The target is a DUF768 domain-containing protein from Bradyrhizobium: MSTKVREFIDFWIENSIHAFDRIGAGGASQDVAELARRCIQMARDQGISERAINAEIGNLAEYIARELAAANKAETTRRQHEKGGRSEG

Our starting binder is a nanobody, numbered sequentially along its chain: EVQLVESGGGLVQPGGSLTLSCAASGFTIKDYFMAWYRQAPGKKRELVAAISRRGTKLYMDSVKGRFTISRDNAKNSVYLQMNSLRAEDTAVYYCARFSSTFDVVLSWGQGTLVTVSS

Predicted starting complex, target first:
């Protein structure tokens, strides 16, 4: 069973980390340092300390950076498929 | 105009059940993750449950296993099924619409009162 900390982080990442072209809907910066600060504040409001986060996933900013890079890579791959599927003969 | 209208609150005995509904207008909920908060007298408003655009759910520990959040994008509505209610669940329950980051509430409903008492 997942811990309270893991469940919070997974939900936060799913709903706050966006590929570069999809952030326009929410308008929020996808700067890693800013995202880490907002995540820590929201976690604190849920009774989860930064120490507990670090114990569960390691360095939060590095974790966020990896998740953001993964989102951007996935979006780039998706766009390449769309363009590849529309090639002309 | 954006509106969130909660309903379904009332008086219920411990162990009972209620279903809260949140009807949204002025925007389409499919584009937003949504949540229920509650506020008991003299206490801070606290997150009860949240649901992502894709249906992933998050619950506070004290309600996990007893409450279920759901969404119906076709009806533009969010629900909270509350089972095994306890006196400490007594509060005004608010529907909330979030921005693109899980920390900024864009809209609140007016609230619906849930009272759990013998």
């Amino acid at each position: 069973m997942s811990t309270k900390v893991r469940e919070f982080i997974d939900f936060w990442i799913e709903n706050s980390i966006h590929a570069f072209d999809r952030i326009g809907a929410g308008g929020a910066s996808q700067d890693v340092a800013e995202l880490a600060r907002r995540c820590i504040q929201m976690a604190r409001d849920q009774g989860i300390s930064e120490r507990a986060i670090n114990a569960e996933i390691g360095n939060l900013a590095e974790y966020i950076a990896r998740e953001l890079a993964a989102a951007n890579k996935a979006e780039t791959t998706r766009r390449q498929h769309e363009k590849g599927g529309r090639s002309e003969g | 105009e954006v509106q969130l209208v909660e309903s379904g609150g009332g008086l219920v005995q411990p162990g009972g059940s209620l279903t809260l509904s949140c009807a949204a207008s002025g925007f389409t909920i499919k584009d937003y993750f949504m949540a229920w908060y509650r506020q008991a007298p003299g206490k801070k408003r606290e997150l009860v449950a949240a649901i992502s655009r894709r249906g992933t759910k998050l619950y506070m520990d004290s309600v996990k296993g007893r409450f279920t959040i759901s969404r119906d994008n076709a009806k533009n509505s969010v629900y909270l099924q509350m089972n095994s209610l306890r006196a400490e669940d007594t509060a005004v329950y608010y529907c909330a619409r979030f921005s693109s980051t899980f920390d900024v509430v864009l809209s609140w409903g007016q609230g619906t009162l849930v009272t759990v008492s013998s």

Every structure and binding effect here is computed, not measured.

We begin with I51Y in CDR2 and F102I in CDR3. I51 only grazes target F11, while F102 nestles among target F8, F11, W12 and M42, its backbone hydrogen-bonding to W12 and S16. The predicted result is a large loss of binding relative to the start, which remains our incumbent, the best design so far. No reliable pose emerges; perhaps isoleucine cannot fill the ring's hydrophobic site.

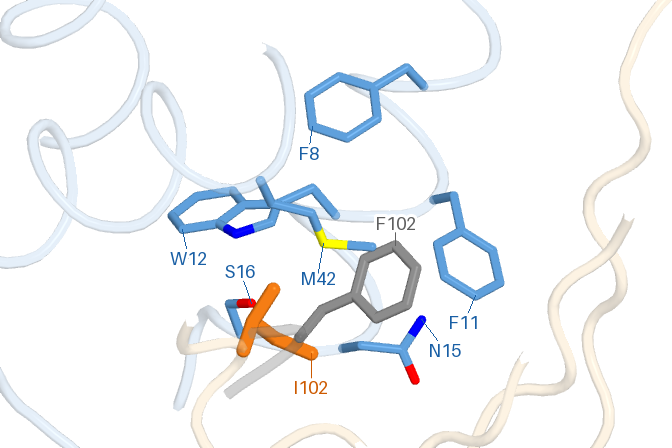
F102I is shown with the old side chain gray, the new one orange, and target residues including F8, F11, W12 and M42 blue. Throughout, dashed lines are the polar contacts of just the one model drawn; the text goes by what most predictions agree on, which may be fewer bonds.

Next come L58Y in CDR2 and S100D in CDR3. L58 lies against target E7, F8 and F11, and S100 against target H18 and G26. Under these mutations, predicted affinity moves upward, and both are carried forward. Y58 keeps leucine's contacts and adds a hydrogen bond to target K4, while D100 hydrogen-bonds to the target backbone at G24, A25 and G27. Either set of polar contacts could explain the gain.

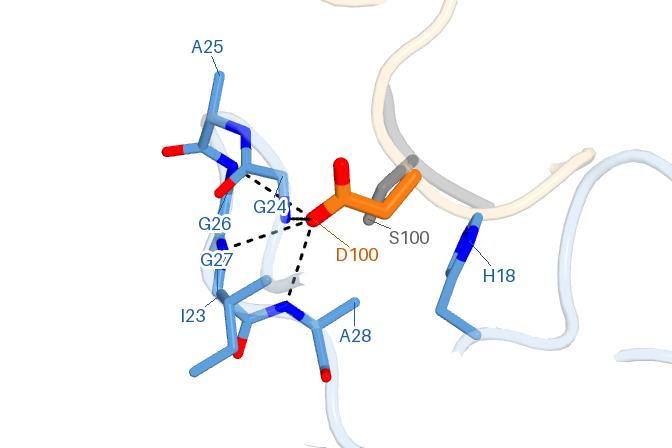
S100D is shown with target H18 and the loop from I23 to A28.

Now take F33W in CDR1, A50V in CDR2, and F102T. F33 touches target N15, A50 touches target F11, and F102 occupies its hydrophobic site. From what the model says, this variant likely diminishes binding greatly, so the incumbent stays. Its pose is uncertain, but small, polar threonine seems a poor substitute for a phenyl ring.

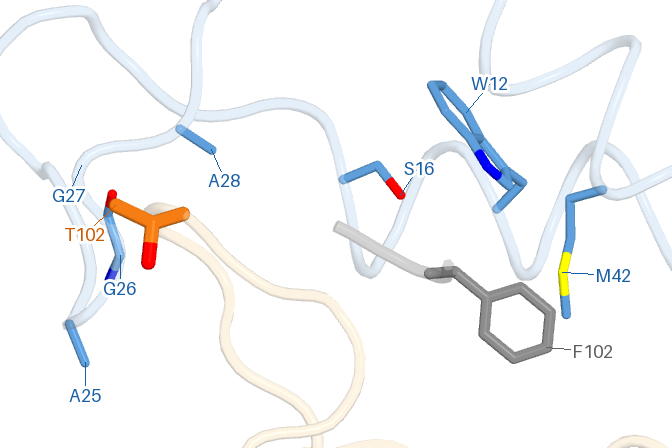
F102T is laid onto the incumbent's pose near target W12, S16 and M42.

Consider F102M with its neighbour D103N. Both original residues touch target M42, and D103 forms a salt bridge with target R38. The computed verdict is strongly detrimental, and we keep neither. The model cannot place this binder with confidence; losing the ring, the charge or both may be responsible.

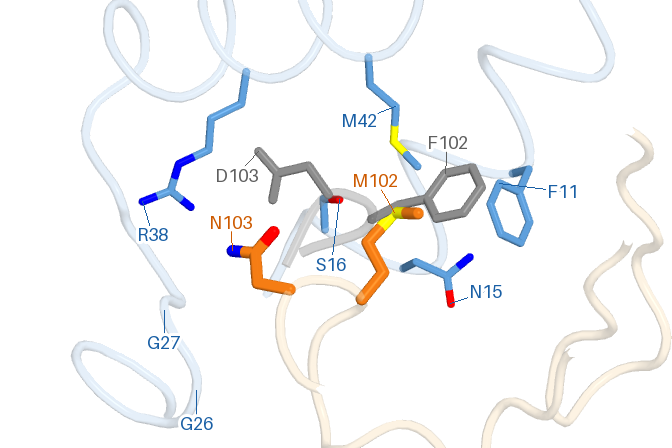
F102M and D103N are shown with target F11, R38 and M42.

Another variant combines I51W, D100L and T101G. I51 hardly reaches the target, D100 holds the target's glycine-rich loop, and T101 rests against target W12, S16 and R38. Relative to the incumbent, the combination is predicted to be detrimental and is dropped. W51 finds no lasting contact, while L100 spreads across target H18, R22, A25 and A28. G101 makes a backbone hydrogen bond to target N15 but gives up threonine's packing, a plausible cost.

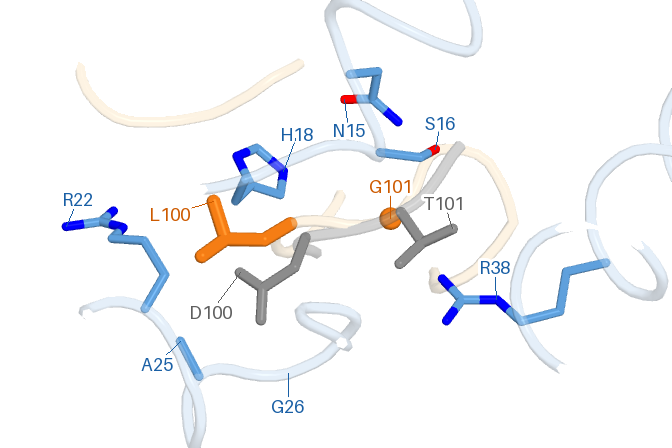
D100L and T101G are shown with target N15, H18, R22 and R38.

What about T101W with D103E? Both original side chains contact target R38, the aspartate through its salt bridge. The prediction classes this variant as sharply affinity-reducing, leaving the incumbent in place. There is no dependable pose, though two larger side chains might crowd the space around that arginine.

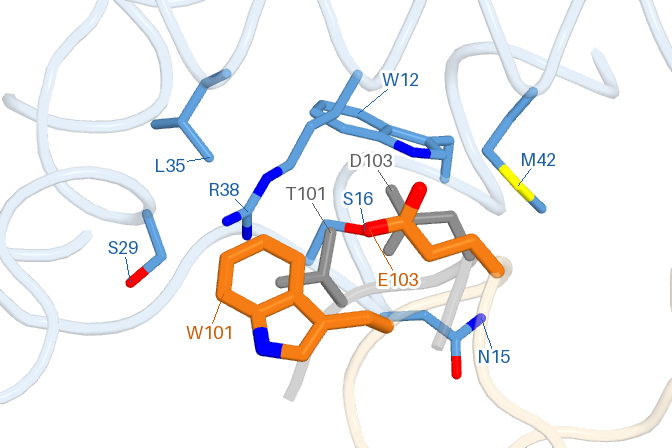
T101W and D103E are shown with target W12, R38 and M42.

Staying in CDR3, we have S99I, D100H and T101E. S99 brushes target G26, D100 bonds to the same loop, and T101 meets target W12, S16 and R38. When we examine modelled binding, the result is a heavy loss, so none is kept. With the pose unresolved, contacts cannot tell us which mutation matters.

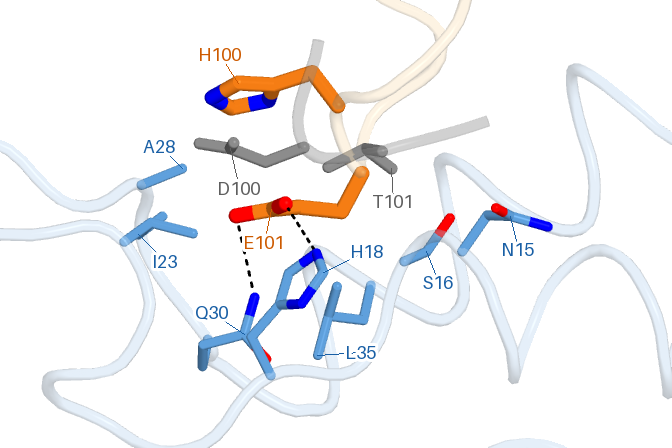
D100H and T101E are shown with target S16, H18 and A28.

Over in CDR2 are A50D and S52W. Both original residues sit against target F11, and S52 hydrogen-bonds to target E14. Under this pair, predicted affinity falls steeply, and the incumbent stands. No clear pose results, but a carboxylate and a bulky indole may fit badly where small residues met an aromatic ring.

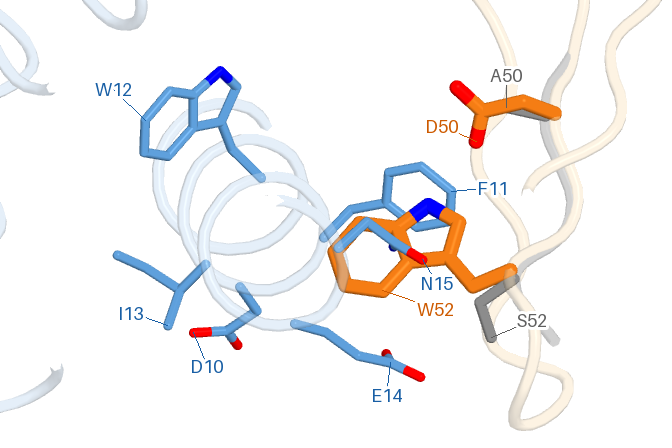
A50D and S52W are laid onto the incumbent's pose near target F11 and E14.

Now consider Y58Q with D103W. Y58 covers target K4, E7, F8 and F11, while D103 pairs with target R38. The model says these mutations likely weaken binding severely, and we set them aside. Lacking a trustworthy pose, we can only infer that giving up aromatic packing and a charge pair together is costly.

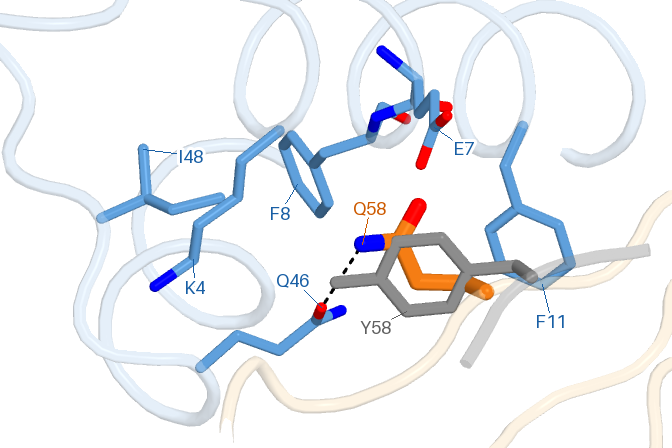
Y58Q is shown with target K4, E7, F8 and F11.

We turn to F33T and S99R. F33 leans on target N15, and S99 scarcely meets target G26. The computed verdict is beneficial, making this variant the incumbent. T33 touches target F11 and N15 and hydrogen-bonds to the latter, while R99 lies against target G26 and bonds to its backbone. A hydroxyl suits an amide, and arginine can reach a backbone carbonyl, so either mutation may contribute.

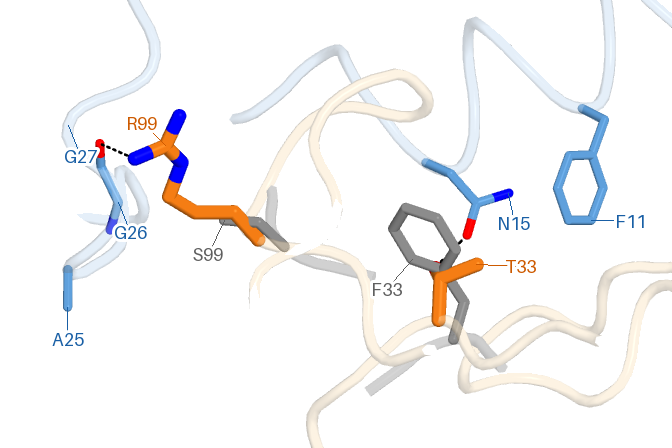
F33T and S99R are shown with target F11, N15 and G26.

Next are D100L, V105P and L106A, all in CDR3. In this incumbent, D100 touches target A28 and its backbone bonds to target H18; the other two make no consistent contact. The variant is predicted to benefit binding and becomes the incumbent. L100 keeps that bond, contacts target H18, R22, A25, G26 and A28, and pairs backbone to backbone with G26. Broader coverage of the loop may help, though P105 and A106 could act indirectly. D100L's earlier loss may therefore reflect its companions or its background.

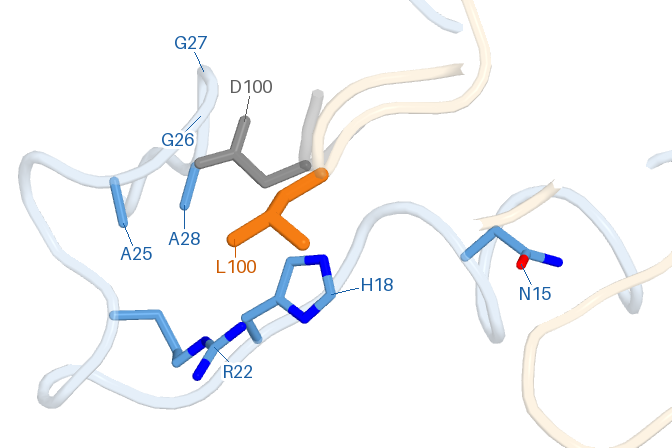
D100L is shown with target H18, R22, A25, G26 and A28.

Take T56I in CDR2 with F102H. T56 touches target F11 and hydrogen-bonds to E14, while F102 sits among target F11, W12 and M42. The predicted classification is strongly affinity-reducing, and neither is retained. I56 still packs but loses the hydrogen bond. H102 instead contacts target R38, its backbone bonding to target N15, which suggests that a polar ring does not suit the hydrophobic site.

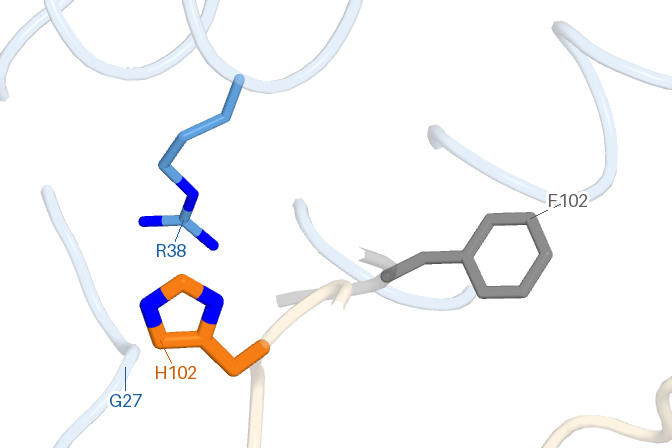
F102H is shown with target G27 and R38, the old binder laid onto the new pose.

Then come A50V and R54Y in CDR2. A50 meets target F11, and R54 forms a salt bridge with target E14. For predicted binding, the result is a loss relative to the incumbent, which stays. V50 still touches F11, whereas Y54 merely rests against E14, so the missing charge pair is a likely contributor.

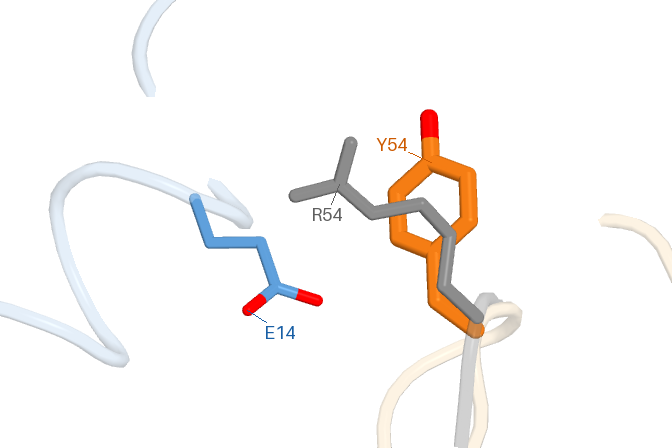
R54Y is shown with target E14.

Now we pair T33H with F98D in CDR3. T33 contacts target F11 and N15, while F98 only skims target M42. Under these mutations, computed affinity drops a long way, and both are discarded. The pose is too uncertain to explain why, although histidine might fit poorly or aspartate might unsettle CDR3.

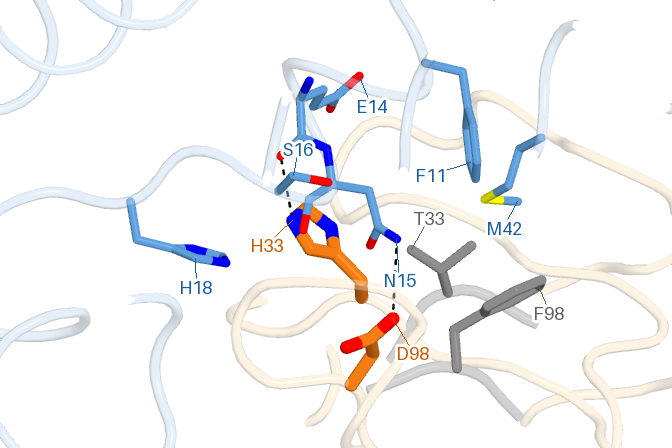
T33H and F98D are shown with target F11, N15 and M42.

How about S52F with L100E? S52 hydrogen-bonds to target E14 beside F11, and L100 lies along the target loop. According to the model, binding likely suffers greatly, so the incumbent holds. No convincing pose appears. As with tryptophan, bulk at binder position 52 may be the trouble, though leucine's packing may also be missed.

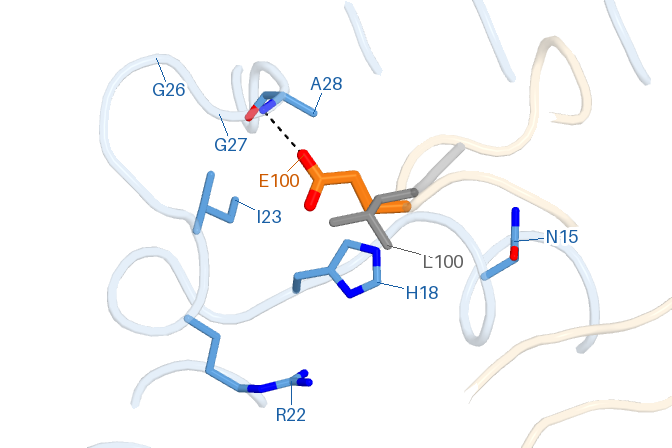
L100E is shown with target H18, R22, G26 and A28.

Consider L100D with T101D. L100 covers the target loop, while T101 now touches target S16 and hydrogen-bonds to target R38 and the G27 backbone. The modelled verdict is severely detrimental, and we keep neither. D100 contacts target I23, G26 and A28 but no longer packs against H18, R22 or A25. D101 gains a salt bridge with target R38, which may not repay the cost of stripping water from adjacent carboxylates.

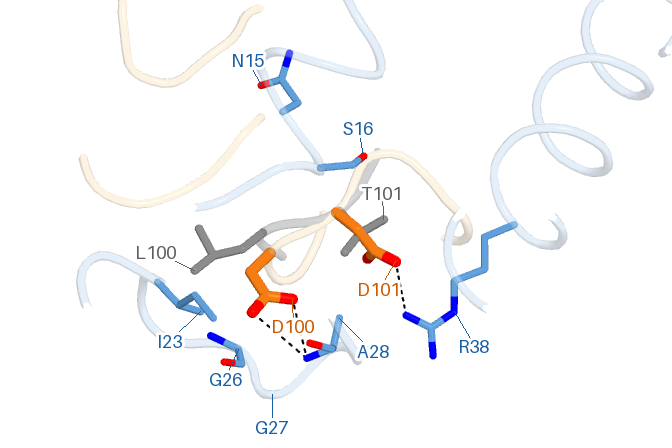
L100D and T101D are shown with target S16, I23, A28 and R38.

We come to S52R with T56F. Both original residues touch target F11 and hydrogen-bond to target E14. Relative to the incumbent, this pair is expected to be highly detrimental to binding and is dropped. The model settles on no firm pose; plausibly, large side chains cannot replace two compact hydroxyl-bearing ones here.

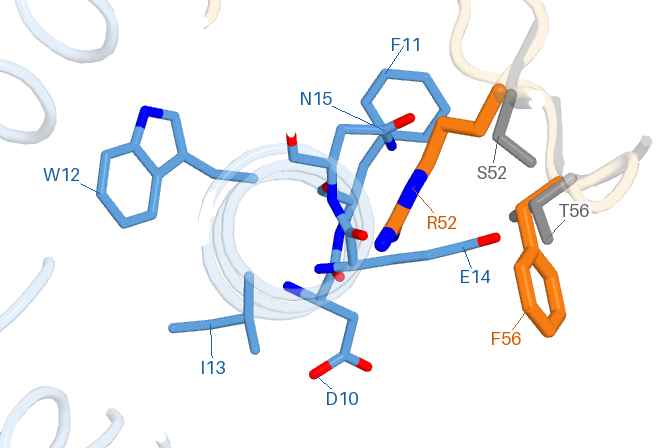
S52R and T56F are laid onto the incumbent's pose near target F11 and E14.

The best design overall carries F33T, L58Y, S99R, S100L, V105P and L106A, and is predicted to bind far better than the start: EVQLVESGGGLVQPGGSLTLSCAASGFTIKDYTMAWYRQAPGKKRELVAAISRRGTKYYMDSVKGRFTISRDNAKNSVYLQMNSLRAEDTAVYYCARFRLTFDVPASWGQGTLVTVSS

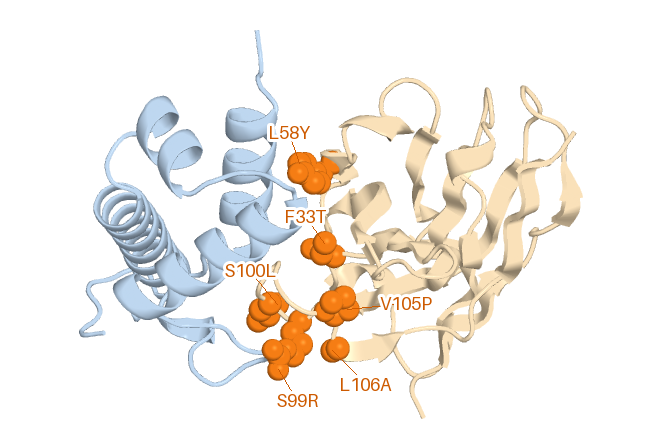
The final complex has the target in pale blue, the binder in pale orange, and side chains that differ from the start as orange spheres.

So what does this target want? The predictions favor phenylalanine at binder position 102 against target F11, W12 and M42, tyrosine at 58 over target E7, F8 and F11, and leucine at 100 with arginine at 99 along the target's glycine-rich loop. Around target F11 they favor small binder residues: A50, plus T33, S52 and T56, which hydrogen-bond to target N15 or E14. They also favor complementary charges, with binder R54 facing target E14 and binder D103 facing target R38. Framework D61 and K64 pair with target K4 and E7, though neither is varied here.

Because the mutations come in groups, these preferences remain inferences. With that caution, the predictions argue against replacing binder F102 or D103, adding bulk at 52, or trading T101 for glycine, tryptophan or an acidic residue.